# Designing a nanobody against GlcG

A protein surface that mixes charged, polar and oily side chains poses a chemical problem: a binder must cover the oily parts without stranding charges away from water or a partner. Here the target is the GlcG protein from Pseudomonadota, possibly just one domain of it, and the binder is a nanobody.

Target sequence: MKTKPVLGLTDVNLILDAAQKEADANGWPVTIAVADDGGHVLGLRRLDATAPFTAHVAMEKARSAAIGRKETQIFEDMINNGRNAFLSAPLQGLLAGGVPVILDDQVAGSVGVSGVKPEQDVRIAKAGIEAITSPVNRL

Starting nanobody: DVQLQASGGGSVQAGGSLRLSCVASQNLSDDYAFGWYRQVPGSQRERVALIFEDMTSYAGSVEGRFTISRDNAKNSIYLQMNNLKPEDSAVYYCRAYGVRDYWGQGTQVTVSS

Co-folded model of the target and the binder:
């Protein structure tokens, strides 16, 4: 029987708080979604000045990062560089801004961010993840 | 944790060739994409080449002159740069990204006219 780390609600709230802090510090209105390793949403926070569409896109980025075991930028890069077959994959939100959460060398979940430029979405996601993966911040 | 070590930069006259190497400290899975990027001071970093599985892609400014390749046995990615031009002068960085995102230290390429 294999074991895996699982994100609890405390972990989800730490991720959301740190990601929101990064977004607020830069004036970047976004939606932030946290998913489990199967791509199921564990938490979502939509900041006031972002469009409702970003809630859907953030969730799809999180799902695709988790079940794809990859930063979603890789899917966007492949499509933009001519591997259009990725458009037929049963994944949505194949856009930068989805980042896996790695604990104990396993994908424990993901963070998806939507609402600003791709590199800014990723920066927000990574700021959230550092809240639970940095040795100084682990509880 | 994975470290990427970039090397092979140097000075060369226009029309010359250089080969850049990027060695990963441990084996990365087939799920990683690898890229070479370059940056001149005061400019944003630009991607010049990408390899993922058997797919390769190049910036228009280097297409036909640069070739990216991968040697899995040596955990290495290469950039062969032929017919170099002064505008190719930059710091070159390798990147490996997949479940994680890794960057190498830069290697300077200088092409004199």

All structures and binding changes below come from a computational model, not from experiment. Residues are numbered sequentially along each chain, not by an antibody scheme. Substitutions are always in the binder, here in its CDR2 and CDR3 loops. Each round is compared with the reference, the best design so far. The first reference is the starting nanobody, which the model cannot place confidently on the target.

## Round 1: S57H+G98F+R100E

Problem: What do two new rings and a charge reversal do?

Solution: S57H+G98F+R100E is expected to hurt. Neither design has a reliable pose, so contacts cannot explain the difference.

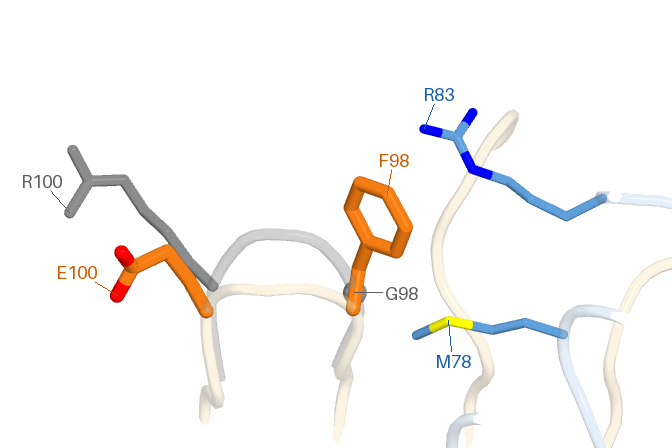
G98F and R100E with target M78 and R83, the old binder laid onto the new pose; in close-ups, old side chains are gray, new ones orange and target residues blue. The close-ups each come from a single predicted structure, whose polar contacts are dashed; only those that persist from model to model count as bonds in the text.

## Round 2: M55L+Y97R+R100I

Problem: What if CDR3's arginine moves and CDR2 trades methionine for leucine?

Solution: Predicted binding is weaker with M55L+Y97R+R100I. The placement remains uncertain, leaving no contacts to interpret.

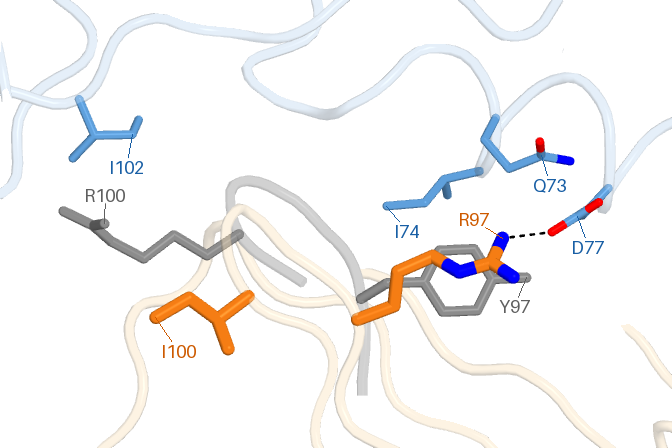
Y97R and R100I with target Q73, I74, D77 and I102.

## Round 3: F52W+R95Q+V99I

Problem: How do two larger hydrophobic side chains and one less charge fare?

Solution: F52W+R95Q+V99I brings a predicted loss, again with no dependable pose to explain it. The starting nanobody stays the reference.

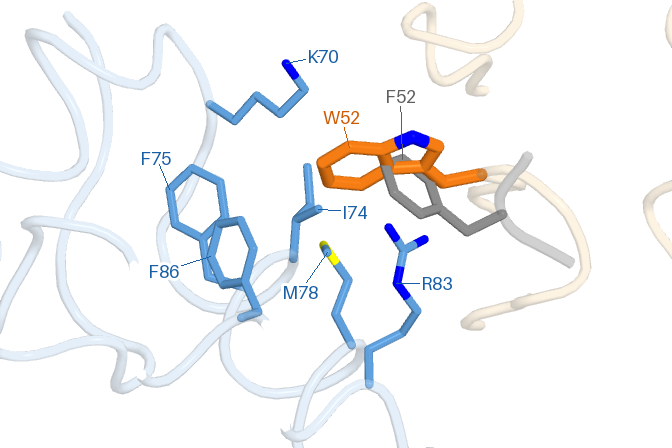
F52W with target K70, I74, F75, M78, R83 and F86.

## Round 4: V99M

Problem: What happens when a branched CDR3 side chain becomes long and flexible?

Solution: V99M is expected to help, and becomes the reference. A confident pose emerges, with binder M99 against I102 and V107, both in target strands. Methionine probably reaches this hydrophobic patch more easily than valine, which branches right beside the backbone.

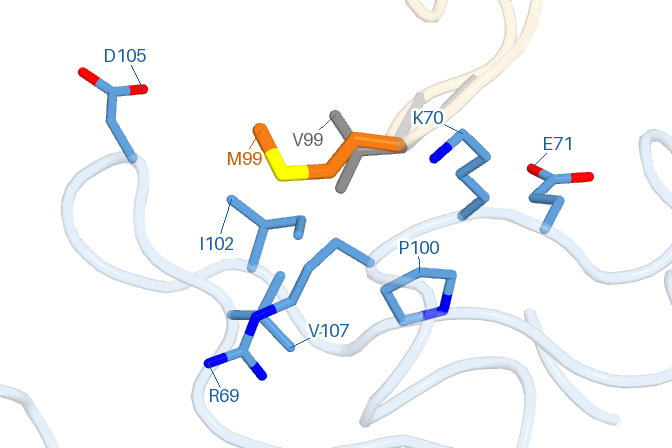
V99M with target R69, K70, E71, P100, I102, D105 and V107.

## Round 5: F52L+G98S+M99A

Problem: What follows from shrinking two hydrophobic side chains and replacing a glycine?

Solution: F52L+G98S+M99A gives a predicted gain, and all three carry forward. Binder position 52 shifts from target I74 and M78 to D77 and M78, along a helix. Binder S98 keeps glycine's backbone hydrogen bond with target E71, while A99 only grazes the target around P100 and I102.

Packing is also lost between binder D31, A33 and S57 and target K70, I74 and N81, respectively. These contacts do not explain the gain, and no single substitution can be credited.

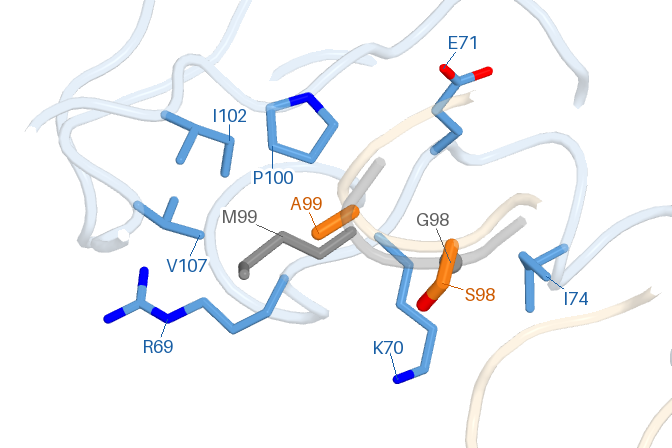
M99A and G98S with target R69, K70, E71, I74, P100, I102 and V107.

## Round 6: A99P

Problem: How does CDR3 respond to a proline?

Solution: With A99P, the design is far less likely to bind, by the model. Alanine's light contacts give way to an uncertain pose. Proline restricts the backbone and removes its NH, which may disturb the neighboring hydrogen bond between binder S98 and target E71.

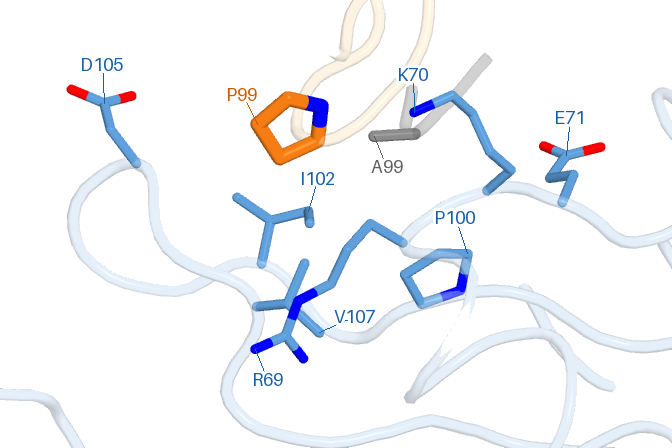
A99P with target R69, K70, E71, P100, I102, D105 and V107.

## Round 7: D101R

Problem: What does turning a CDR3 acid into a base do?

Solution: D101R causes a large predicted loss. Binder D101 sits against the like-charged target E71 but forms a salt bridge with target K126; the variant has no trustworthy pose. Arginine could relieve the first pairing, but would face another positive charge in the second, suggesting that the bridge matters more.

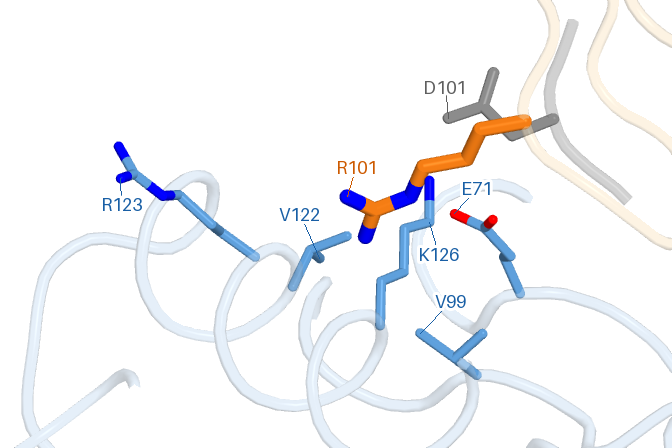
D101R, laid onto the earlier design's pose, with target E71, V99, V122, R123 and K126.

## Round 8: L52F+M55L+S98G

Problem: What if two starting residues return alongside a leucine at 55?

Solution: Predicted binding is weaker for L52F+M55L+S98G. Binder F52 returns to target I74 and M78, leaving D77, and G98 keeps the backbone bond. Binder L55 touches target M78 and N81 but lacks methionine's contact with R83.

Binder A33 and S57 regain their packing, so added contacts need not mean a better design. The result hints that L52 or S98 is useful, though M55L could also account for it.

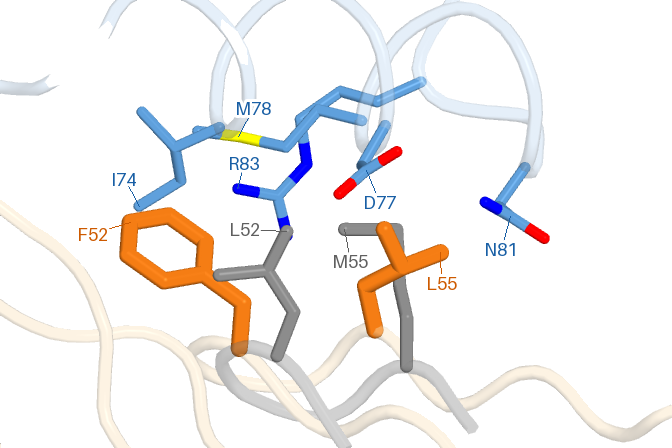
M55L and L52F with target I74, D77, M78, N81 and R83.

## Round 9: S57H+R95L+R100G

Problem: What comes of removing two CDR3 arginines while enlarging position 57?

Solution: S57H+R95L+R100G is expected to hurt badly. In the reference, binder S57 and R95 hydrogen-bond to target N81 and Q73, and binder R100 lies on target I102 while pairing with D105. Leucine and glycine cannot supply such polar side-chain bonds, which may be why no confident pose remains.

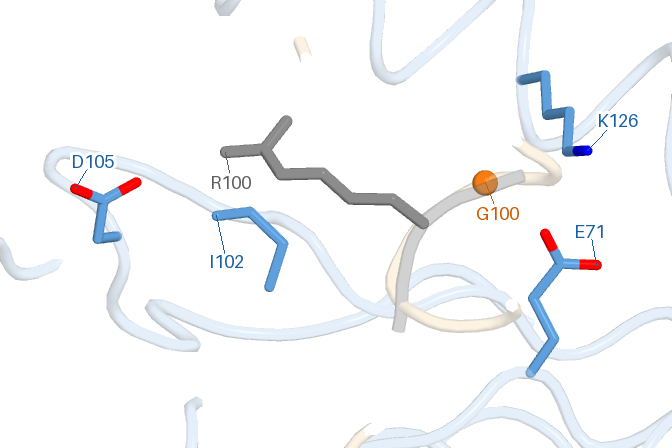
R100G with target E71, I102, D105 and K126.

## Round 10: M55G+S57T+S98M

Problem: What if position 55 loses its side chain while two serines grow?

Solution: A large predicted loss follows M55G+S57T+S98M, and the placement becomes unreliable. Glycine cannot reproduce binder M55's packing on target M78, N81 and R83. Added bulk might also strain the hydrogen bonds made by binder positions 57 and 98, but these effects cannot be separated.

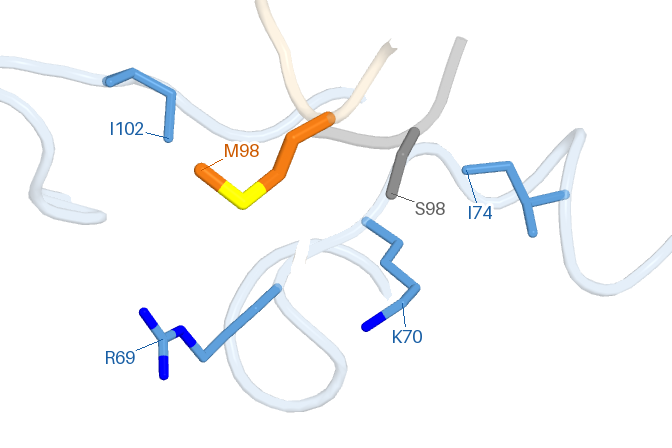
S98M with target R69, K70, I74 and I102.

## Round 11: Y97N+S98Q+D101E

Problem: How do two amides and a longer acid suit CDR3?

Solution: Predicted binding is much weaker with Y97N+S98Q+D101E. Binder Y97 covers target Q73 and I74 and hydrogen-bonds to D77, whereas N97 merely brushes target E71 and I74. Binder Q98 keeps the backbone bond, and E101 keeps the bridge to target K126 but stops packing on E71.

Elsewhere, binder L52 moves from target D77 to I74, and binder D31 and A33 regain packing. Losing tyrosine's ring and hydroxyl is a plausible cause, though not an isolated one.

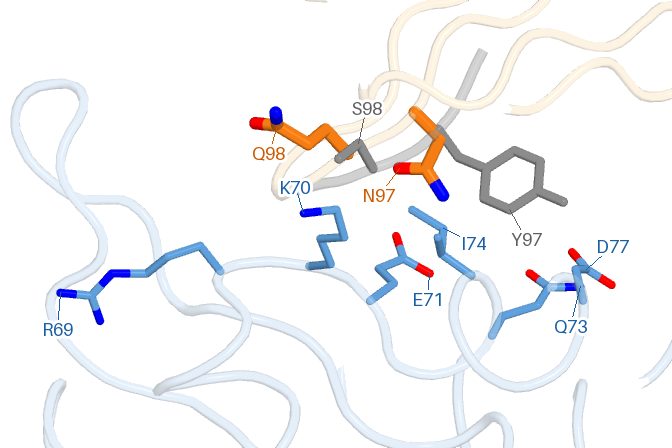
S98Q and Y97N with target R69, K70, E71, Q73, I74 and D77.

## Round 12: M55Y+S98G+A99V

Problem: What happens with tyrosine at 55 and the starting pair at 98 and 99?

Solution: M55Y+S98G+A99V makes binding far less likely, by the model. With no reliable pose, binder M55's packing and S98's backbone bond have no clear successors. Valine at 99 again accompanies an uncertain placement, as in the start, although the bulky tyrosine may contribute.

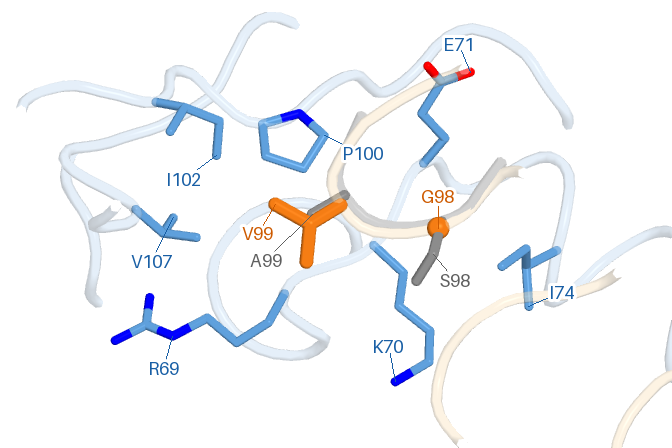
A99V and S98G with target R69, K70, E71, I74, P100, I102 and V107.

## Round 13: L52R+R95D+R100N

Problem: What if CDR2 gains positive charge while CDR3 turns more negative?

Solution: L52R+R95D+R100N is expected to hurt greatly, and the model cannot settle on a pose. The substitutions replace the leucine lying on target D77 and M78, the arginine bonded to target Q73 and the arginine paired with target D105. A more negative CDR3 probably suits the target's nearby acids poorly.

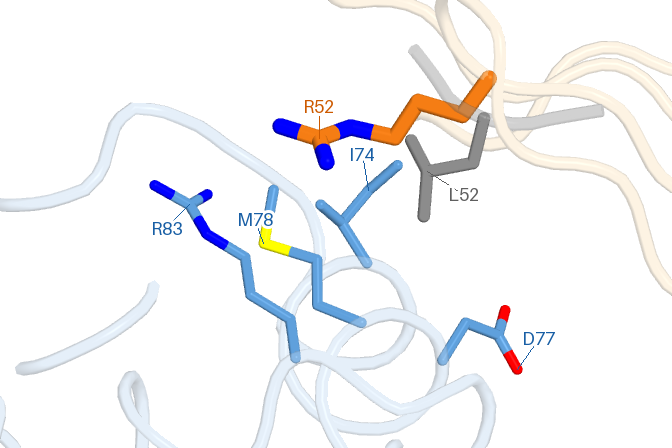
L52R, laid onto the earlier design's pose, with target I74, D77, M78 and R83.

## Round 14: M55K+S57P+A99M

Problem: How do lysine and proline in CDR2 combine with methionine at 99?

Solution: Predicted binding is stronger with M55K+S57P+A99M, making it the new reference. Where alanine only grazed, binder M99 rests against target R69, I102 and V107. Binder K55 contacts target N81 and G82, leaving M78 and R83, and P57 packs on target N81 in place of serine's hydrogen bond.

Binder E53 now meets target R83, S98 hydrogen-bonds to target K70, and A33 touches target I74, while binder L50 leaves target D77. Refilling the hydrophobic patch fits round 4, but the gain belongs to the trio.

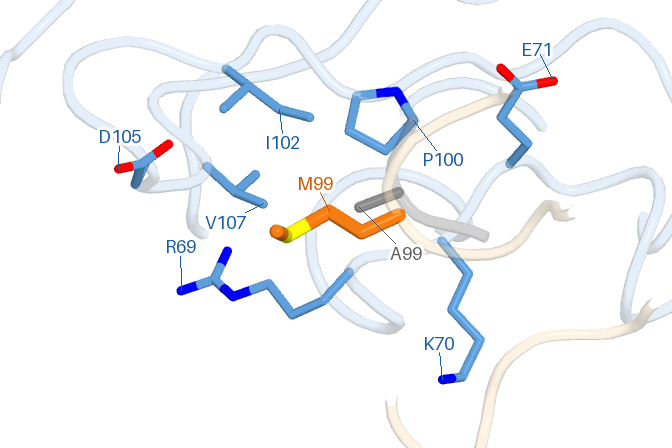
A99M with target R69, K70, E71, P100, I102, D105 and V107.

## Round 15: R100E

Problem: What does reversing the charge at 100 do by itself?

Solution: R100E produces a large predicted loss. Binder R100 lies across target I102 and forms a salt bridge with target D105, while the variant cannot be placed with confidence. Glutamate likely replaces that attraction with repulsion.

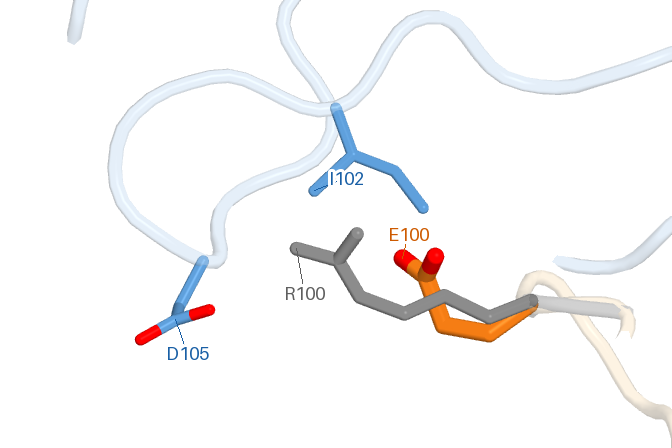
R100E, laid onto the earlier design's pose, with target I102 and D105.

## Round 16: P57I+S98A+R100K

Problem: What is the effect of isoleucine at 57, alanine at 98 and a different base at 100?

Solution: By the model, P57I+S98A+R100K is much less likely to bind. Binder I57 still touches target N81, and K100 retains both of arginine's contacts. Binder A98 keeps the backbone bond but can only pack against target K70, losing serine's hydrogen bond.

Binder D31 and L50 gain packing on target K70 and D77, respectively. The missing hydroxyl may matter, but the contacts hardly explain so large a loss.

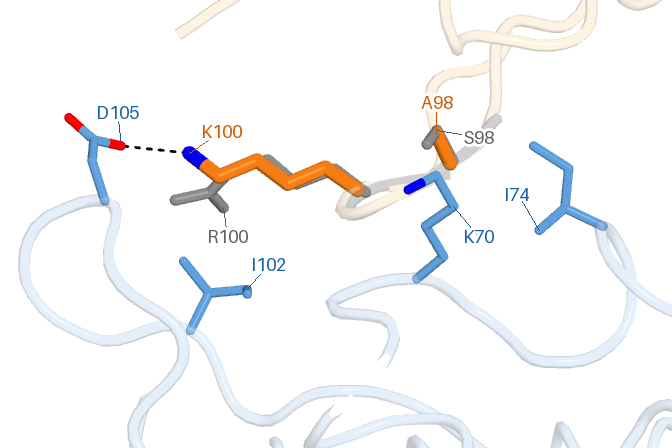
S98A and R100K with target K70, I74, I102 and D105.

## The final design

The best design comes from round 14 and differs from the start by F52L+M55K+S57P+G98S+V99M. Its predicted binding is much stronger than the start's, and the modelled interface is moderately confident.

Final nanobody: DVQLQASGGGSVQAGGSLRLSCVASQNLSDDYAFGWYRQVPGSQRERVALILEDKTPYAGSVEGRFTISRDNAKNSIYLQMNNLKPEDSAVYYCRAYSMRDYWGQGTQVTVSS

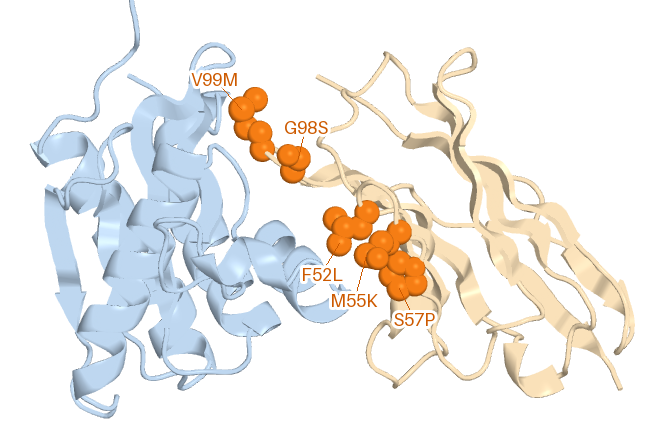
The whole final complex, with the target pale blue, the binder pale orange and side chains that differ from the start as orange spheres.

## What this target wants

The predictions favor an interface centered on CDR3. Single substitutions give the clearest evidence: binder position 99 suits a flexible hydrophobic methionine on target I102 and V107, position 100 an arginine facing target D105, and position 101 an acid facing target K126.

Combined substitutions suggest keeping binder R95 to hydrogen-bond with target Q73, Y97 to cover target I74 and reach D77, and a small polar S98 beside target K70 and E71. In CDR2, the favored combination puts leucine at 52 on target M78, with lysine at 55 and proline at 57 by target N81. Unchanged binder D31, framework R47 and E53 add modelled salt bridges to target K70, D77 and R83, respectively.

The predictions argue against proline or valine at 99 and charge reversal at 100 or 101. Less firmly, they disfavor removing the ring at 97 or the arginine at 95, and they warn that a variant can keep most of its contacts and still fare much worse.